Scientist: The target is a DUF1128 domain-containing protein from Bacillaceae, possibly just one domain of it, and the binder is a nanobody. How does the starting design sit?

Target: MDLSVKSGENVAFMLEQMQKQMQVVNSGVMKPEDYDIEQYDDLKDLHAYVMKKNHFSVRETEGIIQELSDLRKK

Starting nanobody: QVKLEESGGGSVQAGGSLRLSCAASGHISSIKVVGWFRQVPGKEREGVARINVGIGMAWYADSVRDRFTISQDNAKNTVYLQMNSLKLEDTAIYYCTLKQEPSDGRWEGFSVWGQGTQVTVSS

Folding the sequences together gives this model.
Amino acid sequence: MDLSVKSGENVAFMLEQMQKQMQVVNSGVMKPEDYDIEQYDDLKDLHAYVMKKNHFSVRETEGIIQELSDLRKK
Amino acid sequence: QVKLEESGGGSVQAGGSLRLSCAASGHISSIKVVGWFRQVPGKEREGVARINVGIGMAWYADSVRDRFTISQDNAKNTVYLQMNSLKLEDTAIYYCTLKQEPSDGRWEGFSVWGQGTQVTVSS
Repeated sequence: MDLSVKSGENVAFMLEQMQKQMQVVNSGVMKPEDYDIEQYDDLKDLHAYVMKKNHFSVRETEGIIQELSDLRKK
Repeated sequence: QVKLEESGGGSVQAGGSLRLSCAASGHISSIKVVGWFRQVPGKEREGVARINVGIGMAWYADSVRDRFTISQDNAKNTVYLQMNSLKLEDTAIYYCTLKQEPSDGRWEGFSVWGQGTQVTVSS
């Protein structure tokens, strides 16, 4: 997977991977259409952070959801 | 409730550096994001830098990217803003602030504000 290519397909892929890695269900922040391509590099940095982890505390999960919420377009 | 106190402001020549501090006290477990905004007289307050205290990720306004660094010291419940390569246009009142709840926007939803600290950059 070449995430250096900015695309809506890669946005959806990154969100799906994060959702699976974190084992979250029905998260309102995992809708690809809510993210602007201008936020792509920021989302990619968050994705890299999430994919490096095998365990997520409640505090970490809340922090990641906070960042996703902050990245969504208004 | 949470209280914020800024320090570290002052006057410096262009090209110089300053380090701002924001100490939090009270119900600090509720803090999700700490940030710095600034306001030039006659203009709207603008976001400068913010840090997610739970995971340590930081975001910066484009105008300060690569010159300013936000960091946290969890043992002291303090967030710092290191300001390097200061320019005349960085002159402003700098406010520390925080979010306690999710919001739709990186620079939205800040609810508790410090008193502000003046930064003045001269040529």

Colleague: Mostly along the target's last helix. Numbering each chain sequentially, the nanobody's Arg50 and Lys99 form salt bridges with the target's Asp70, and Arg50 also reaches Glu67. CDR1 meets Glu62 and Gln66, CDR2 lays Ile55, Met57 and Trp59 against the helical surface, and CDR3 extends to the target's tail. All structures and binding effects here are computed, and none has been checked by experiment.

Scientist: What does D104F do? The nanobody's Asp104, in CDR3, only grazes the target's Arg72 and Lys74.

Colleague: It scores above the start and becomes the baseline. Phe104 packs against Arg72, Lys73 and Lys74, whose long hydrocarbon stems probably suit a broad ring.

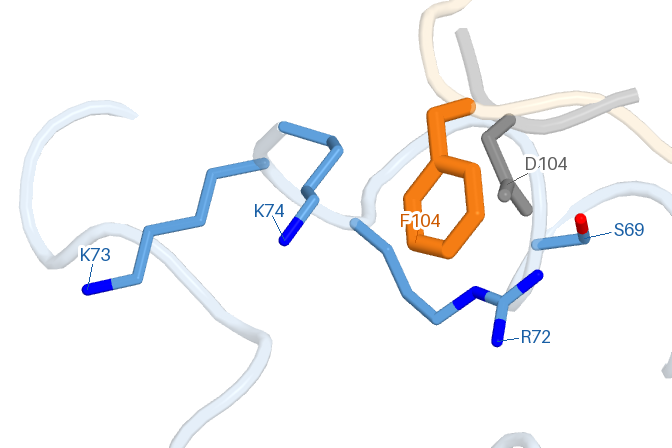
D104F beside the target's Arg72, Lys73 and Lys74, with the old side chain gray, the new one orange and target residues blue. The close-ups each come from a single predicted structure, whose polar contacts are dashed; the text counts only contacts that most of the models share.

Scientist: And R106S? Arg106 in CDR3 has a salt bridge to the target's Asp42 and a backbone hydrogen bond with Asp70.

Colleague: That mutant scores far below the baseline, with no reliable pose. Serine has neither the reach nor the charge to pair with Asp42, which may be the cause.

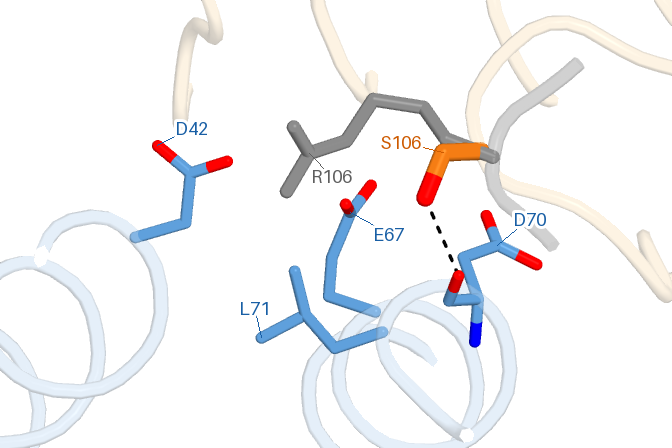
R106S with the target's Asp42, Glu67 and Asp70.

Scientist: V53I changes a CDR2 residue whose backbone hydrogen-bonds to the target's Arg59.

Colleague: It scores about level, so valine stays. Isoleucine keeps the bond, as expected for a main-chain contact.

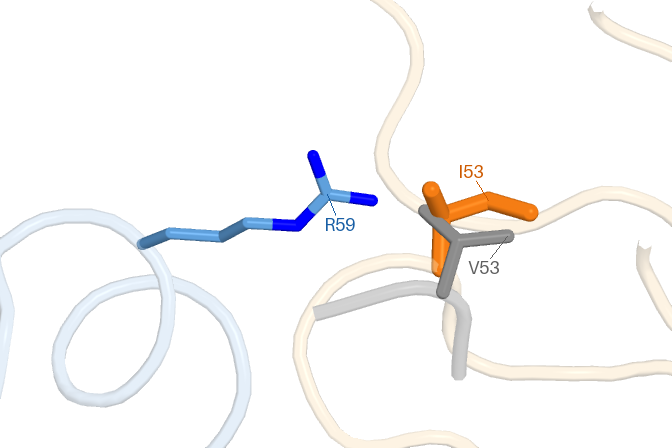
V53I next to the target's Arg59.

Scientist: What about K99S, at the CDR3 lysine paired with the target's Asp70?

Colleague: It scores well below the baseline, and the binder's placement becomes uncertain. That suggests the charge pair helps anchor it.

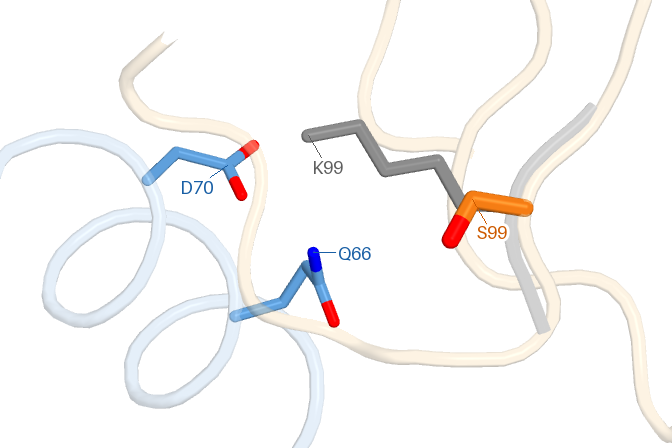
K99S laid onto the earlier pose, near the target's Gln66 and Asp70.

Scientist: Take G105Y+R106T. Gly105 skims the target's Ser69, Asp70 and Arg72, and Arg106 holds Asp42 and Asp70.

Colleague: The pair scores far below, without a dependable pose. Losing arginine could be enough, though tyrosine may also crowd the loop.

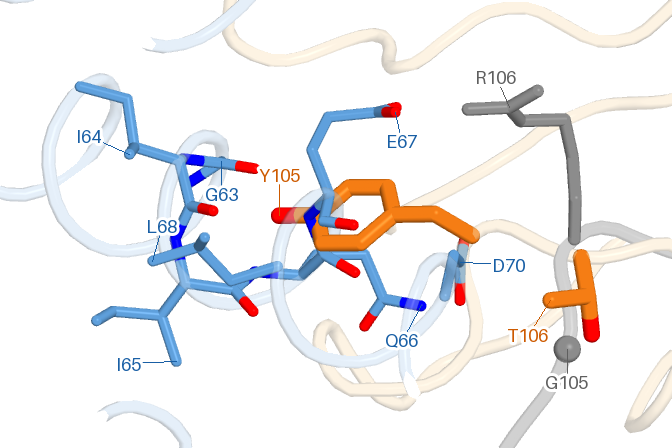
G105Y+R106T laid onto the earlier pose, with target residues including Gln66, Glu67 and Asp70.

Scientist: N52V+G105A alters that glycine along with CDR2's Asn52, which hydrogen-bonds to the target's Glu67 and Gly63 backbone.

Colleague: This scores far below the baseline, and no pose is convincing. Valine's side chain cannot hydrogen-bond, and alanine restricts the backbone, but their effects can't be separated.

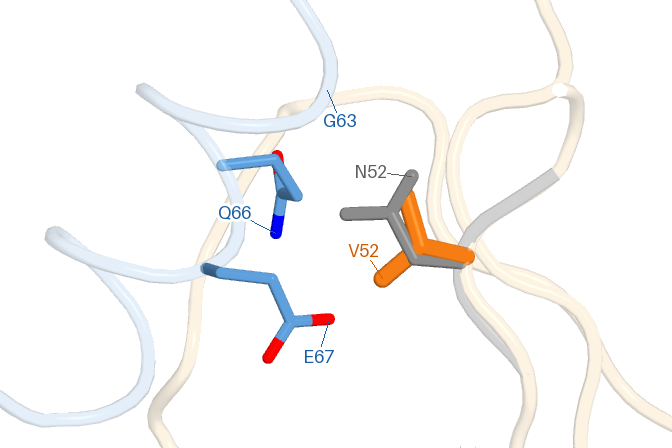
N52V laid onto the earlier pose, near the target's Gly63, Gln66 and Glu67.

Scientist: How does P102E fare? Pro102 in CDR3 just brushes the target's Gln66 and Ser69.

Colleague: It scores above the baseline and replaces it. Glu102 packs against Ser69, perhaps thanks to its longer reach, though that is a thin explanation.

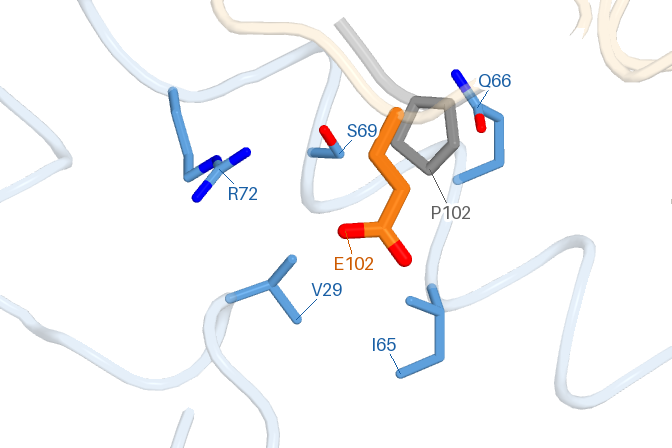
P102E with the target's Gln66, Ser69 and Arg72.

Scientist: Consider G54S+S103R. Gly54 in CDR2 hardly meets the target's Arg59, and Ser103 in CDR3 makes a backbone hydrogen bond to Ser69.

Colleague: Together they score far below. Ser54 rests on Arg59, but Arg103 loses the Ser69 bond, and CDR1 loses contacts with Glu62 and Gln66. Either swap might be shifting the binder.

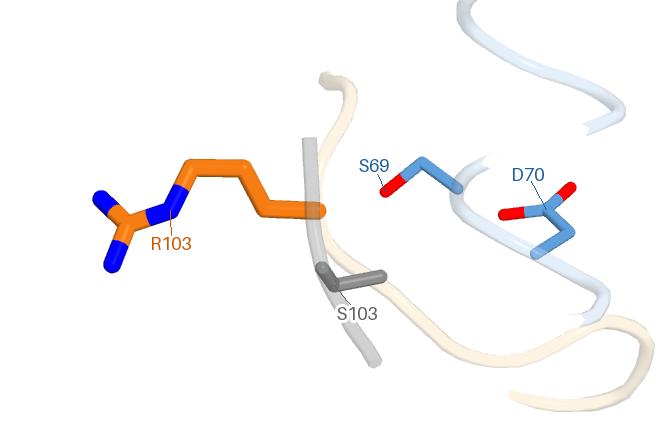
S103R beside the target's Ser69 and Asp70.

Scientist: What of F104L+R106S? Phe104 now covers the target's Asp34 as well as the tail, and Arg106 pairs with Asp42.

Colleague: It scores below the baseline. Leu104 packs only on Arg72, and Ser106 keeps the backbone bond to Asp70 but loses the salt bridge. Both losses may count, though the contacts don't explain why the drop is milder than with R106S earlier.

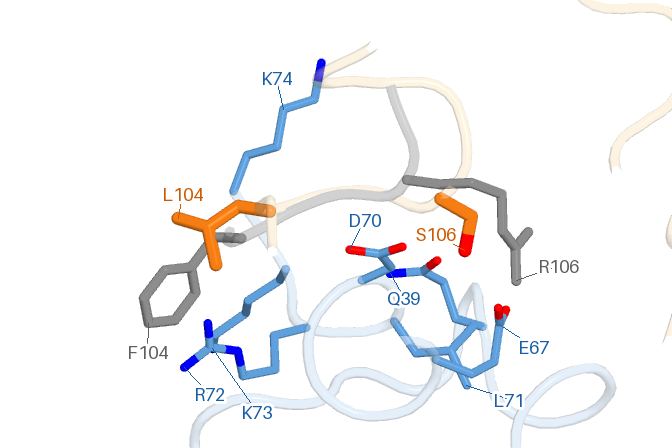
F104L+R106S with the target's Asp70, Arg72, Lys73 and Lys74.

Scientist: And E102S, where the glutamate leans on the target's Ser69?

Colleague: Serine scores below glutamate. It scarcely reaches Gln66 or Ser69, and the nanobody's Lys32 loses its salt bridge to Glu62. The shorter side chain may give less support.

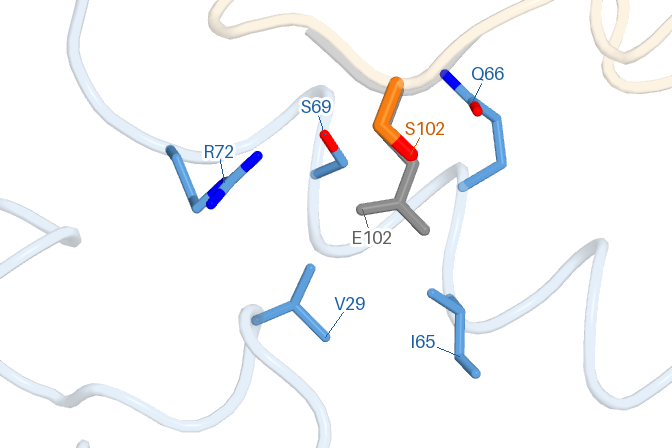
E102S with the target's Gln66, Ser69 and Arg72.

Scientist: G54E+F104Q changes the glycine near the target's Arg59 and the ring on its tail.

Colleague: That scores far below the baseline. Glu54 packs on Arg59 and Gly63 but sits near Glu62, where repulsion is plausible. Gln104 bonds to Lys73's backbone yet covers less of the tail, and CDR1 loses contacts too.

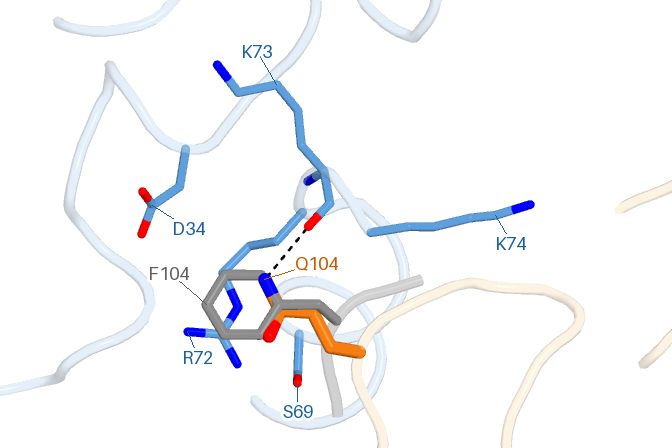
F104Q with the target's Asp34, Arg72, Lys73 and Lys74.

Scientist: What happens with V33A? Val33 in CDR1 rests against the target's Gln66.

Colleague: The mutant scores far below. Alanine makes no lasting contact, and CDR3 loses backbone bonds to Asp70 and Arg72. Valine's bulk seems to help seat the neighboring loop as well.

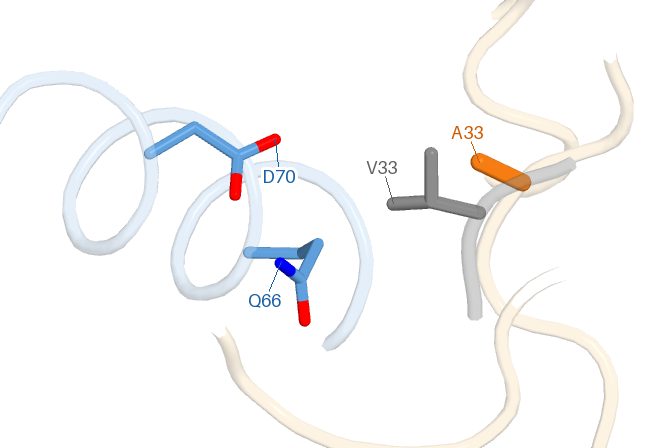
V33A near the target's Gln66 and Asp70.

Scientist: N52D swaps the amide that bonds to the target's Gly63 and Glu67.

Colleague: Aspartate scores far below asparagine. It still packs there, but cannot donate those hydrogen bonds and puts a negative charge beside Glu67. With the shape nearly unchanged, that chemistry is the likely cause.

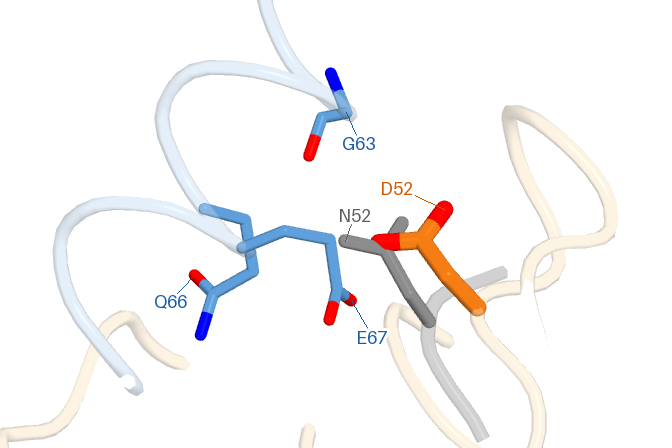
N52D with the target's Gly63, Gln66 and Glu67.

Scientist: How about G54L+F104R? Again Gly54 grazes the target's Arg59, and Phe104 lies on Asp34 and the tail.

Colleague: This one scores above the baseline, and both swaps carry forward. Leu54 packs on Arg59, Glu62 and Gly63 without adding charge. Arg104 keeps the tail packing, bonds to Lys73's backbone and forms a salt bridge with Asp34, which may offset its closeness to the positive Arg72. Either or both could supply the gain.

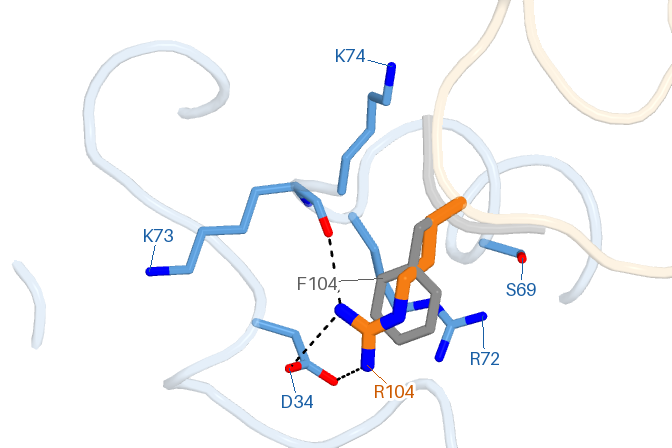
F104R with the target's Asp34, Arg72, Lys73 and Lys74.

Scientist: E102P restores proline where glutamate touches the target's Ser69.

Colleague: The two score about the same, and glutamate stays. Proline again only brushes Gln66 and Ser69, so glutamate's earlier advantage seems to depend on the surrounding sequence.

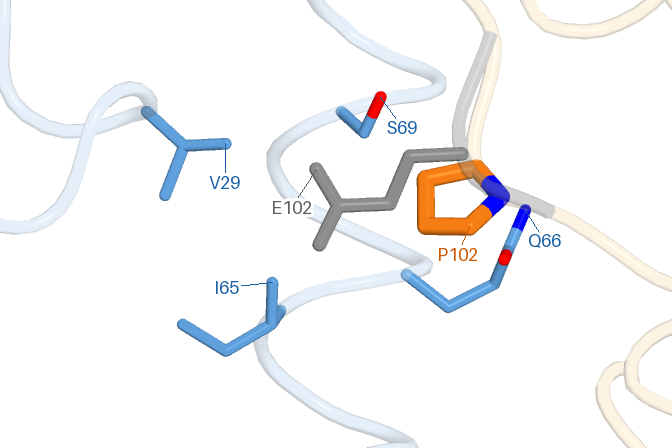
E102P with the target's Gln66 and Ser69.

Scientist: What does R50N+R104D give? Arg50 in CDR2 bridges the target's Glu67 and Asp70, and Arg104 holds Asp34 and the tail.

Colleague: It scores far below. Asn50 has no stable contact. Asp104 pairs with Arg72 but gives up Asp34, and the nanobody's Gly105 loses its backbone bonds. Removing positive charge from this largely acidic site probably hurts.

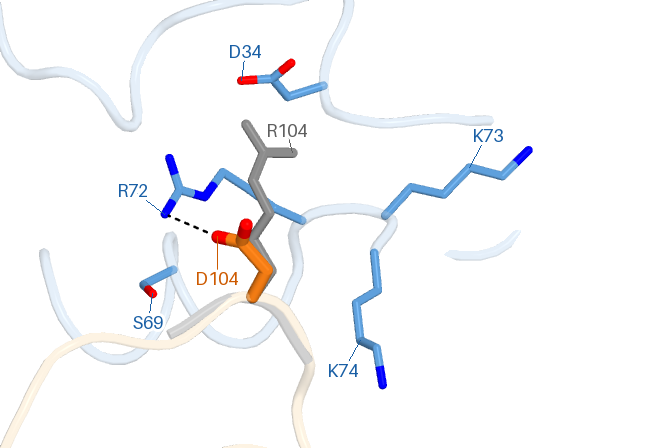
R104D with the target's Asp34, Arg72 and Lys74.

Scientist: And K99H+G105Y? Lys99 pairs with the target's Asp70, while Gly105 now has backbone bonds to Asp70 and Arg72.

Colleague: Far below the baseline is where that scores. His99 packs on Gln66 and Tyr105 on Lys74, but their old bonds go, as does Arg104's bridge to Asp34. The new packing seems a poor trade, whichever swap matters more.

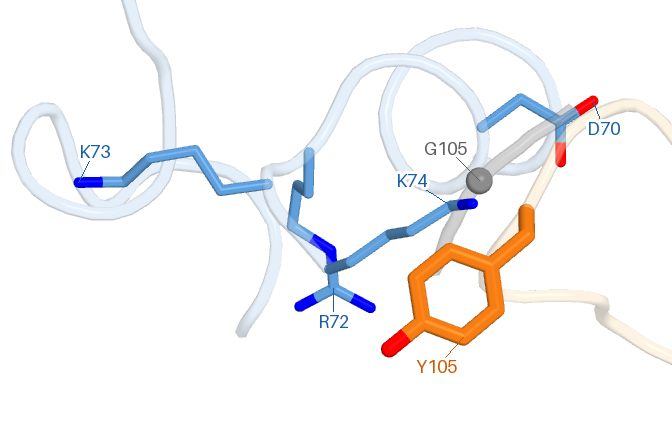
G105Y with the target's Asp70, Arg72 and Lys74.

Scientist: K32Y alters a CDR1 lysine that here lies against the target's Gln66.

Colleague: Tyrosine scores far below lysine. It also packs on Gln66, but neighboring Val33 loses its contact there, and new bonds from Glu102 to Ser69 and Arg72 don't compensate. The ring may push Val33 away.

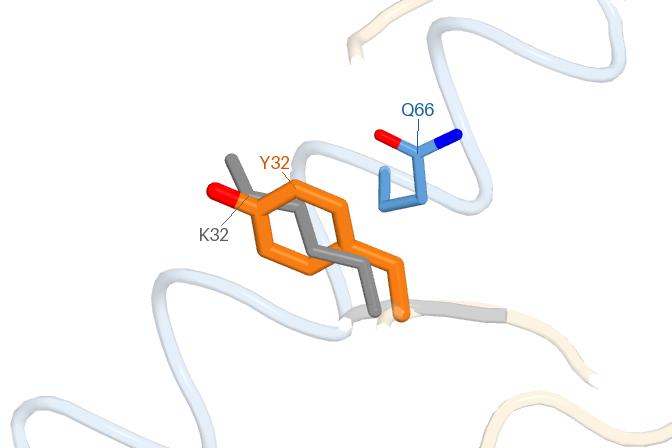
K32Y against the target's Gln66.

Scientist: What about R50N+N52Y? Arg50 bridges the target's Glu67 and Asp70, and Asn52 bonds to Gly63 and Glu67.

Colleague: It scores far below, with no trustworthy pose. Disturbing both of these partners of Glu67 probably undoes CDR2's polar grip.

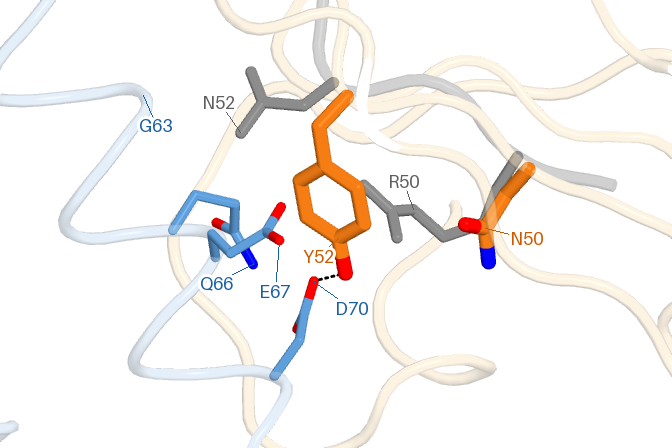
R50N+N52Y laid onto the earlier pose, with the target's Gly63, Glu67 and Asp70.

Scientist: Which design comes out best overall?

Colleague: The one carrying G54L+P102E+D104R relative to the start. It scores far above the starting design, and its interface is predicted with confidence.

Final nanobody: QVKLEESGGGSVQAGGSLRLSCAASGHISSIKVVGWFRQVPGKEREGVARINVLIGMAWYADSVRDRFTISQDNAKNTVYLQMNSLKLEDTAIYYCTLKQEESRGRWEGFSVWGQGTQVTVSS

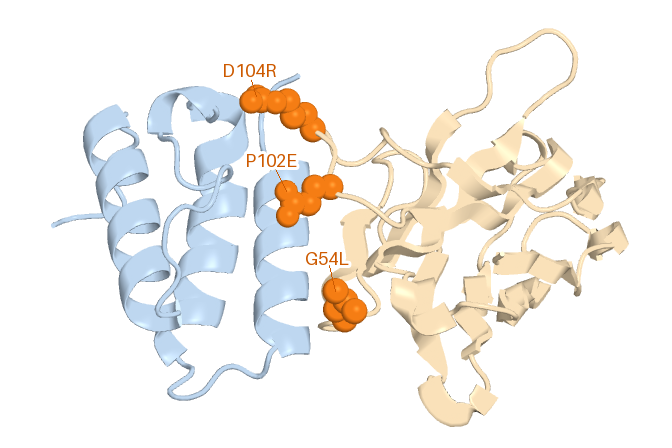
The final complex, with the target pale blue, the binder pale orange and the side chains that differ from the start as orange spheres.

Scientist: So what does this target want from a binder?

Colleague: The predictions favor long, positive side chains facing its acids: Arg50 at Glu67 and Asp70, Lys99 at Asp70, and Arg106 at Asp42. They also favor a neutral hydrogen-bond donor at binder position 52, and Val33 with Lys32 against the target's Gln66. Ile55, Met57 and Trp59 supply packing, though none is varied here.

The modeled gains come at the edges, with a large side chain at 104 that covers the target's tail, either phenylalanine or arginine, the latter paired with Leu54. Position 53 accepts valine or isoleucine, and the final setting accepts glutamate or proline at 102. The predictions argue against an acid at 52, a ring at 32, and shortening Val33 or the positive anchors. Evidence against an acid at 54 or replacing Ser103 or Gly105 is weaker, since it comes only from paired swaps.